A nanobody against UPF0250 protein E4656_11525

The binder covered two helical stretches and the neighbouring loops of UPF0250 protein E4656_11525, from Oceanospirillales, a surface that mixed charged, polar and hydrophobic side chains. All structures and outcomes here were computed predictions, and no affinity was measured.

Target sequence: MNEQPRPEIEFPCADYPIKVVGDAGQNFRSQVVTVLERLAVEFSDSMREAPSRNGRFVSLTIFITAEHEEQLKDINGQLRRLDCVRMVL

Starting nanobody (VHH): QVQLQESGGGLVQAGGSLRLSCAASAAISSFYILGWYRQAPGKERAAAAAALSSGNTNAADSVKGRFTISRDNAKNTVYLQMNSLKPEDTAVYYCAAFRGYYDPNDYWGQGTQVTVSS

Backbone model:
Amino acid sequence: MNEQPRPEIEFPCADYPIKVVGDAGQNFRSQVVTVLERLAVEFSDSMREAPSRNGRFVSLTIFITAEHEEQLKDINGQLRRLDCVRMVL
Amino acid sequence: QVQLQESGGGLVQAGGSLRLSCAASAAISSFYILGWYRQAPGKERAAAAAALSSGNTNAADSVKGRFTISRDNAKNTVYLQMNSLKPEDTAVYYCAAFRGYYDPNDYWGQGTQVTVSS
């Protein structure tokens, strides 16, 4: 049974999107930004925020230059620890 | 209450090197993130480099390959080795420590000036 991996992302990867979904109206954006700043992870000014259909959740798409896979795991792990964050993609 | 004290700043010519030290009054092994943050004149404070308790490090794009952060848990000290310095690196450099995203208090040093002349 030969599973051929798909081409992996080459690092560094510019404009790598991280999507963060969390509770609306809870300083969501500022908390996410604070985590990235504490981690010394730079992100693009082109960050996008969109509400859910019923307004309960908000999604934030953040673009970074991803340097390696472990960095992505670190970012994901720290964002998931925020009480306001429900999902990180 | 944790106190952080920076040292090692100063005036250096472009292309030179400096090593910043940050001594902590409590065991640094208890901090999830230890980092160096800098504020250039007229700009907001921005991260330069961070060391995670996992042993992984991150650095801002503008300093990658030039700045190296390291921890010495036995000495309760974090270091920033700065090589190939540029005038753009001129800033006040702050050491900061975070126990995790649940800690209600940020721990910051008073800052040390780094000035890079052309």

Residues are numbered sequentially along each chain, not by an antibody scheme. At the start, the binder's three variable loops (CDR1, CDR2 and CDR3) all touched the target. The framework contributed too: binder Tyr37 and Asp61 hydrogen bonded to target Arg38 and Glu42, and binder Lys64 formed a salt bridge with target Glu67. Each variant was built on, and compared with, the best design so far, called the working design. Mutations were always in the binder.

The first variant changed serine 53 to aspartate in CDR2, where the serine had no steady target contact. It was predicted to bind much more tightly and became the working design. Asp53 formed a salt bridge with target Arg81, while binder Tyr32 gained packing against Arg81 and Ile33 against Gln78. The new charge pair probably anchored this part of the interface.

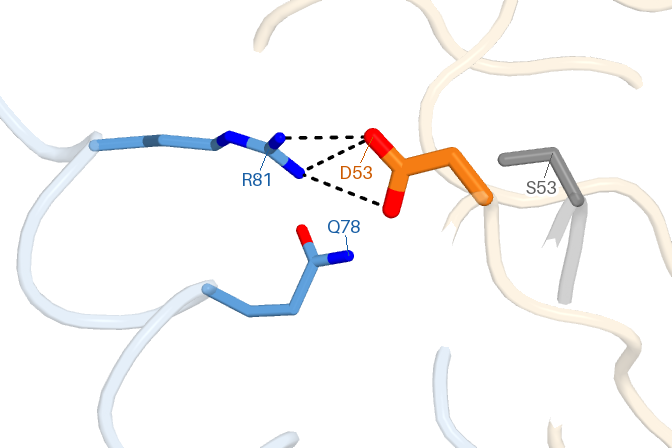
Serine 53 to aspartate near target Gln78 and Arg81, with the old side chain gray, the new one orange and target residues blue. Throughout, dashed lines are the polar contacts of just the one model drawn; the text counts only contacts that most of the models share.

Changing aspartate 53 to asparagine altered the partner of target Arg81. The mutation was predicted to be strongly deleterious. Asparagine, similar in size but uncharged, held no steady contact, which suggested that the negative charge was what counted.

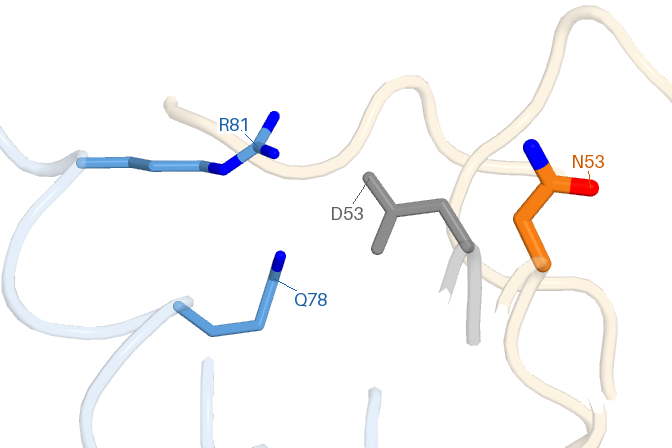
Aspartate 53 to asparagine, with target Gln78 and Arg81.

One variant combined isoleucine 33 to valine in CDR1 with tyrosine 102 to glutamate in CDR3. The isoleucine had rested against target Arg38, Leu39 and Gln78, and the tyrosine against Gln31. By the model, the variant was far less likely to bind, and it had no reliable pose. Reduced hydrophobic packing or the added charge could have been responsible.

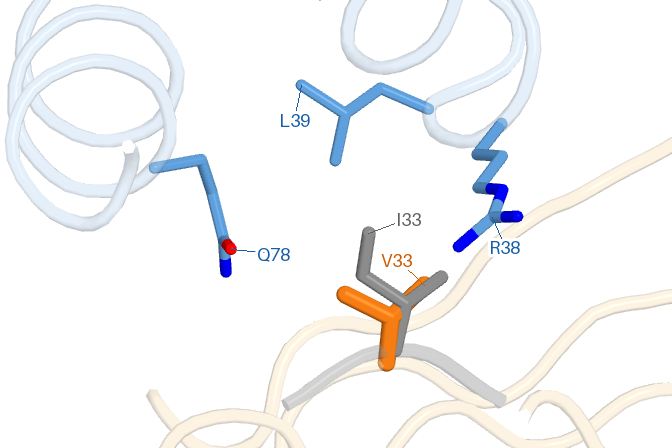
Isoleucine 33 to valine, laid onto the earlier design's pose, with target Arg38, Leu39 and Gln78.

Phenylalanine 98 to glutamate and aspartate 106 to threonine changed two CDR3 residues that met target Arg38, by packing and by a salt bridge respectively. The pair was predicted to be highly deleterious, and the binder could not be placed with confidence. A new acid at 98 apparently could not replace the ring and the original charge pair together.

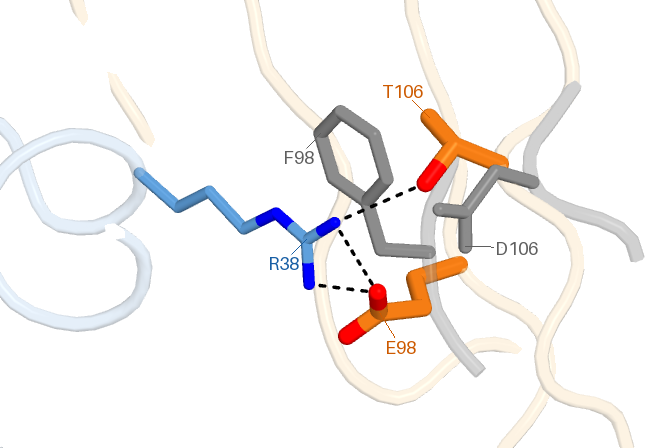
Phenylalanine 98 to glutamate and aspartate 106 to threonine, with target Arg38.

Also in CDR3, arginine 99 to lysine was paired with tyrosine 101 to phenylalanine. The arginine had no steady contact, and the tyrosine lay against target Leu82. This variant was predicted to bind more tightly, and both mutations were carried forward. Lys99 also lacked a steady contact, whereas Phe101 touched target Gln31, Thr34 and Leu82. Losing the hydroxyl may have let the ring settle better, although neither mutation was tested alone.

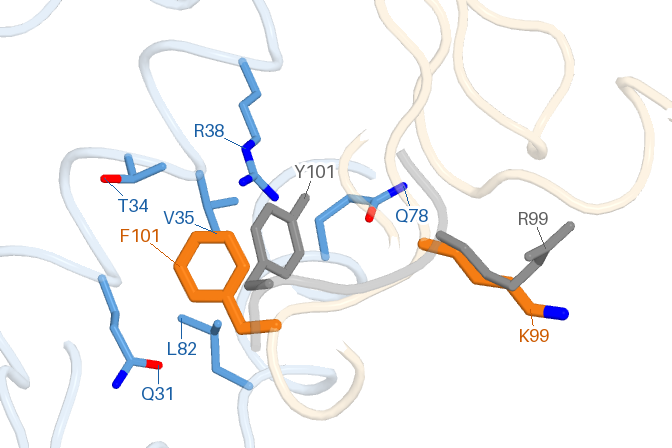
Tyrosine 101 to phenylalanine and arginine 99 to lysine, with target Gln31, Thr34, Val35, Arg38, Gln78 and Leu82.

In CDR1, tyrosine 32 to aspartate replaced a residue that packed against target Arg81 and hydrogen bonded through its backbone to Gln78. The model made this variant much less likely to bind and gave no dependable pose. An acid near an arginine might seem attractive, but the broad aromatic surface probably mattered more.

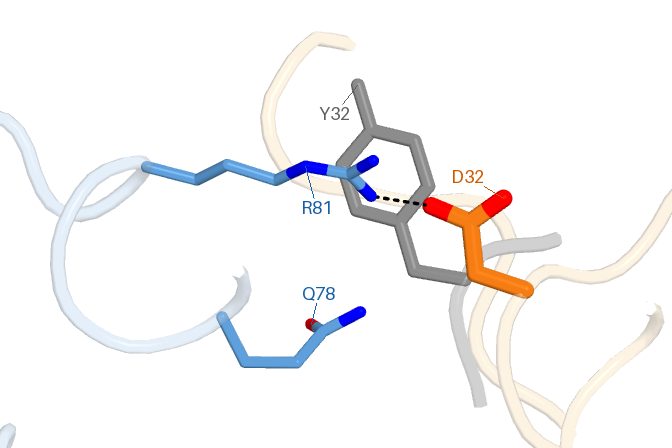
Tyrosine 32 to aspartate, with target Gln78 and Arg81.

Phenylalanine 101 to tryptophan enlarged the ring that touched target Gln31, Thr34 and Leu82. Binding was predicted to be weaker. Trp101 kept Gln31 and Leu82 but lost Thr34, perhaps because the bulkier ring could not sit as closely.

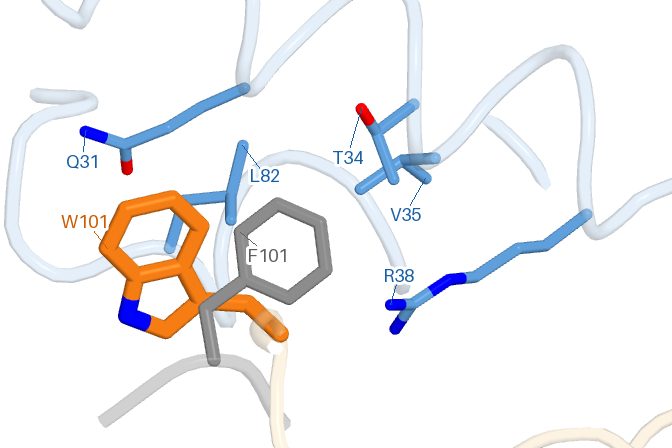
Phenylalanine 101 to tryptophan, with target Gln31, Thr34, Val35, Arg38 and Leu82.

Tyrosine 32 to arginine returned to the position that met target Gln78 and Arg81. It was predicted to be deleterious. Arg32 still packed against Arg81, but the backbone hydrogen bond to Gln78 was gone, and the two nearby positive charges probably repelled each other.

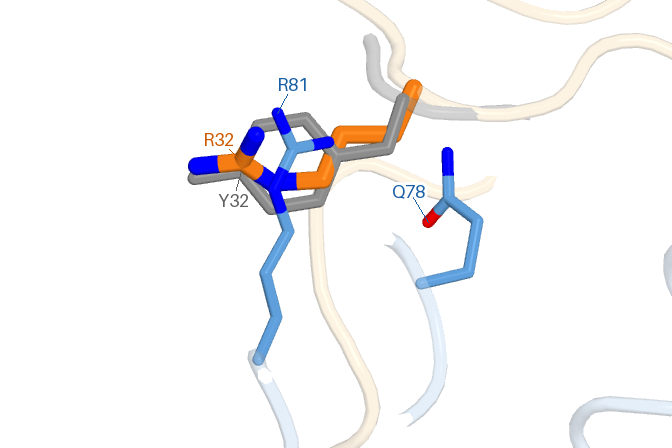
Tyrosine 32 to arginine, with target Gln78 and Arg81.

In CDR2, asparagine 58 to glutamine lengthened a side chain that hydrogen bonded to target Gln71 and the backbone of Leu39. The variant was predicted to bind more weakly. Gln58 held Gln71 but lost Leu39, and binder Asp61 lost its hydrogen bond and packing with target Glu42. The extra methylene seemed to spoil the spacing needed to bridge both partners.

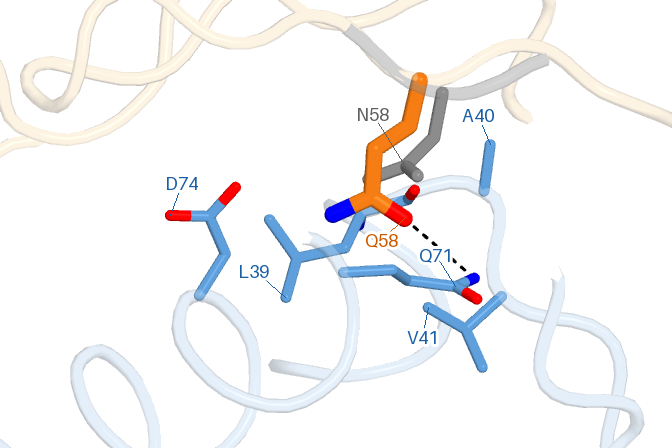
Asparagine 58 to glutamine, with target Leu39, Ala40, Val41, Gln71 and Asp74.

Tyrosine 32 to lysine exchanged the ring beside target Gln78 and Arg81 for a flexible, positive chain. Predicted binding was much weaker. Lys32 lay against the like-charged Arg81, and binder Asp53 lost both its salt bridge to Arg81 and a hydrogen bond to Gln78. That disruption probably outweighed small gains elsewhere.

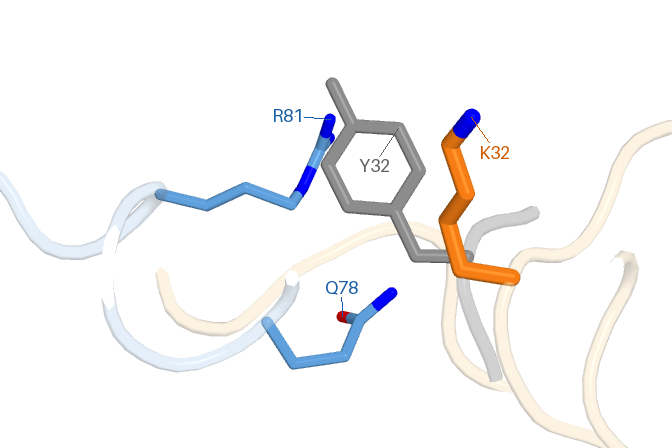
Tyrosine 32 to lysine, with target Gln78 and Arg81.

Phenylalanine 98 to arginine came together with phenylalanine 101 to tyrosine. The first ring had packed against target Arg38, the second against Gln31, Thr34 and Leu82. The combination was far less likely to bind, by the model, and no convincing pose emerged. Repulsion between Arg98 and target Arg38 was a plausible cause, though the restored hydroxyl may have contributed.

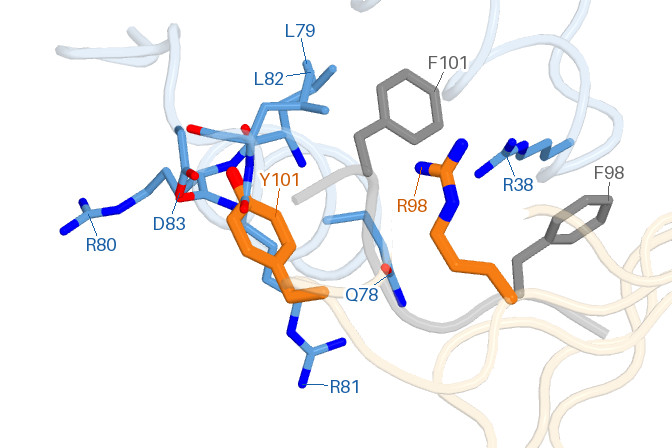
Phenylalanine 101 to tyrosine and phenylalanine 98 to arginine, laid onto the earlier design's pose, with target Arg38 and Gln78 through Asp83.

Another variant joined asparagine 56 to arginine in CDR2 with aspartate 106 to leucine. The asparagine had hydrogen bonded to and packed against target Asp74, and the aspartate had paired with Arg38. It was predicted to be strongly deleterious, with no trustworthy placement. Leucine could not form the salt bridge, but the effect of the bulky arginine could not be separated from that loss.

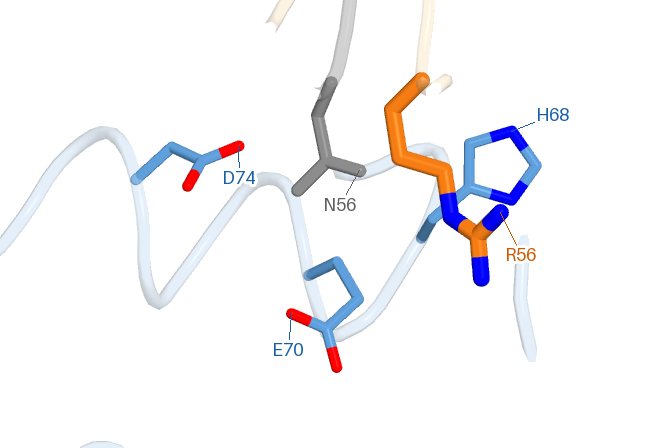
Asparagine 56 to arginine, with target His68, Glu70 and Asp74.

Tyrosine 102 to serine shortened a CDR3 residue that had no steady contact in the current working design. The mutation was predicted to be roughly neutral and was not kept. Serine made no steady contact either, so this ring appeared dispensable.

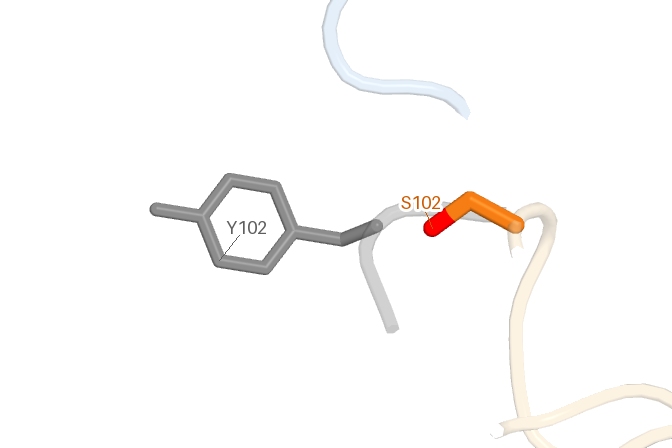
Tyrosine 102 to serine, with the old binder laid onto the new pose and no target residue close enough to draw.

In CDR2, leucine 52 to asparagine put a polar group where the leucine had touched target Leu39 and Asp74. The variant was predicted to bind more weakly. Asn52 hydrogen bonded to Asp74 and packed against Leu39 and Gln78, but binder Tyr32, Ile33 and Asp53 all lost contacts with Gln78. The amide may have crowded Gln78 away from those partners.

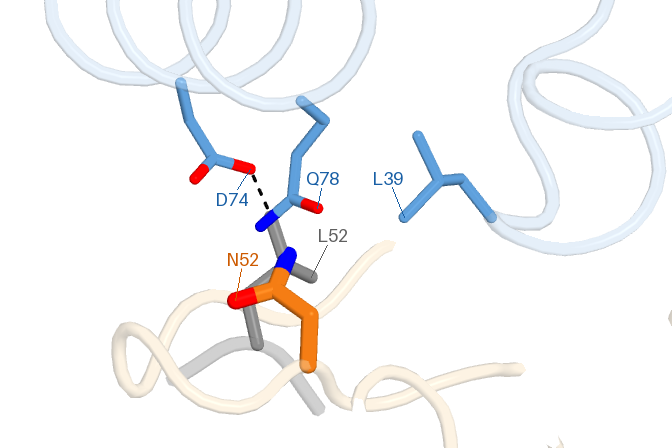
Leucine 52 to asparagine, with target Leu39, Asp74 and Gln78.

Tyrosine 32 to glutamate offered a longer acid at the position contacting target Gln78 and Arg81. It was predicted to be severely deleterious, leaving the pose unresolved. Charges of both signs had now fared worse here, which suggested a preference for the neutral ring.

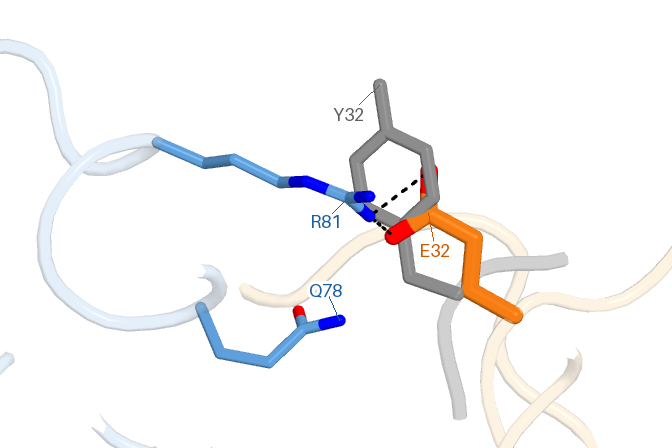
Tyrosine 32 to glutamate, with target Gln78 and Arg81.

Aspartate 53 to glycine removed the side chain of the residue bonded to target Gln78 and Arg81. By the model, binding became much less likely, and no reliable pose was found. As with serine and asparagine, the missing negative charge was the simplest explanation.

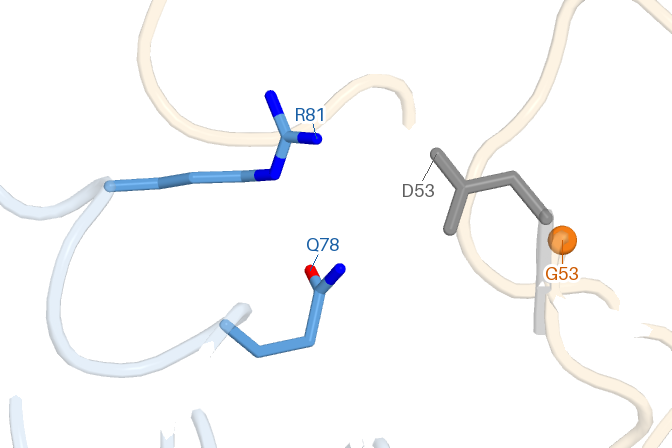
Aspartate 53 to glycine, with target Gln78 and Arg81.

Leucine 52 to serine shrank the side chain lying against target Leu39 and Asp74. This variant was predicted to bind more tightly and became the working design. Ser52 hydrogen bonded to Asp74, and binder Asn58 gained packing against Val41, although Asn56 lost its hydrogen bond to Asp74 and Tyr32 and Ile33 lost contacts with Gln78. Asparagine at 52 had also bonded to Asp74, so serine's advantage may have come from its small size, which let Asp53 keep its bond to Gln78.

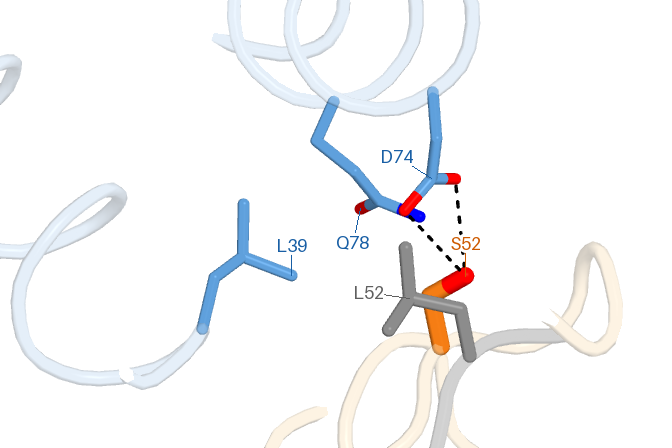
Leucine 52 to serine, with target Leu39, Asp74 and Gln78.

Asparagine 56 to tyrosine replaced a residue that now hydrogen bonded to the backbone of target Glu70 and touched Glu70 and Asp74. The change was predicted to be about neutral and was not adopted. The ring spread over target His68, Glu70, Gln71 and Asp74, and this wider packing perhaps just offset the lost hydrogen bond.

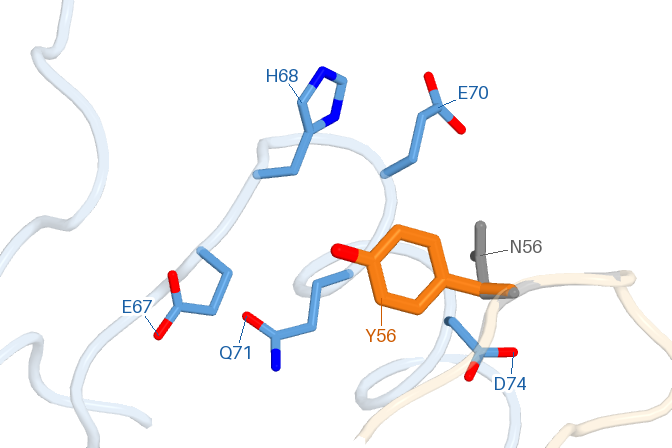
Asparagine 56 to tyrosine, with target Glu67, His68, Glu70, Gln71 and Asp74.

The best design overall carried leucine 52 to serine, serine 53 to aspartate, arginine 99 to lysine and tyrosine 101 to phenylalanine. It had a confidently modelled interface and was predicted to bind much more tightly than the start.

Final sequence: QVQLQESGGGLVQAGGSLRLSCAASAAISSFYILGWYRQAPGKERAAAAAASDSGNTNAADSVKGRFTISRDNAKNTVYLQMNSLKPEDTAVYYCAAFKGFYDPNDYWGQGTQVTVSS

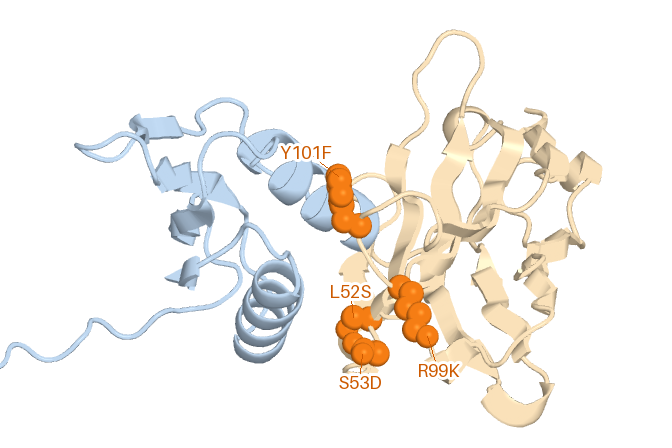
The final complex, with the target pale blue, the binder pale orange and side chains that differ from the start as orange spheres.

The predictions favored a binder that met target Arg81 with an aspartate at 53 and a tyrosine at 32. They preferred a small hydrogen bonding side chain at 52 facing Asp74, an asparagine at 58 bridging Leu39 and Gln71, and a phenylalanine at 101 against Gln31, Thr34 and Leu82. They also supported keeping binder Ile33, Phe98 and Asp106 around target Arg38, though these were only changed in double mutants. Serine at 102 and tyrosine at 56 were tolerated. The changes to avoid were a charge of either sign at 32, loss of the charge at 53, asparagine at 52, and extra bulk at 58 or 101.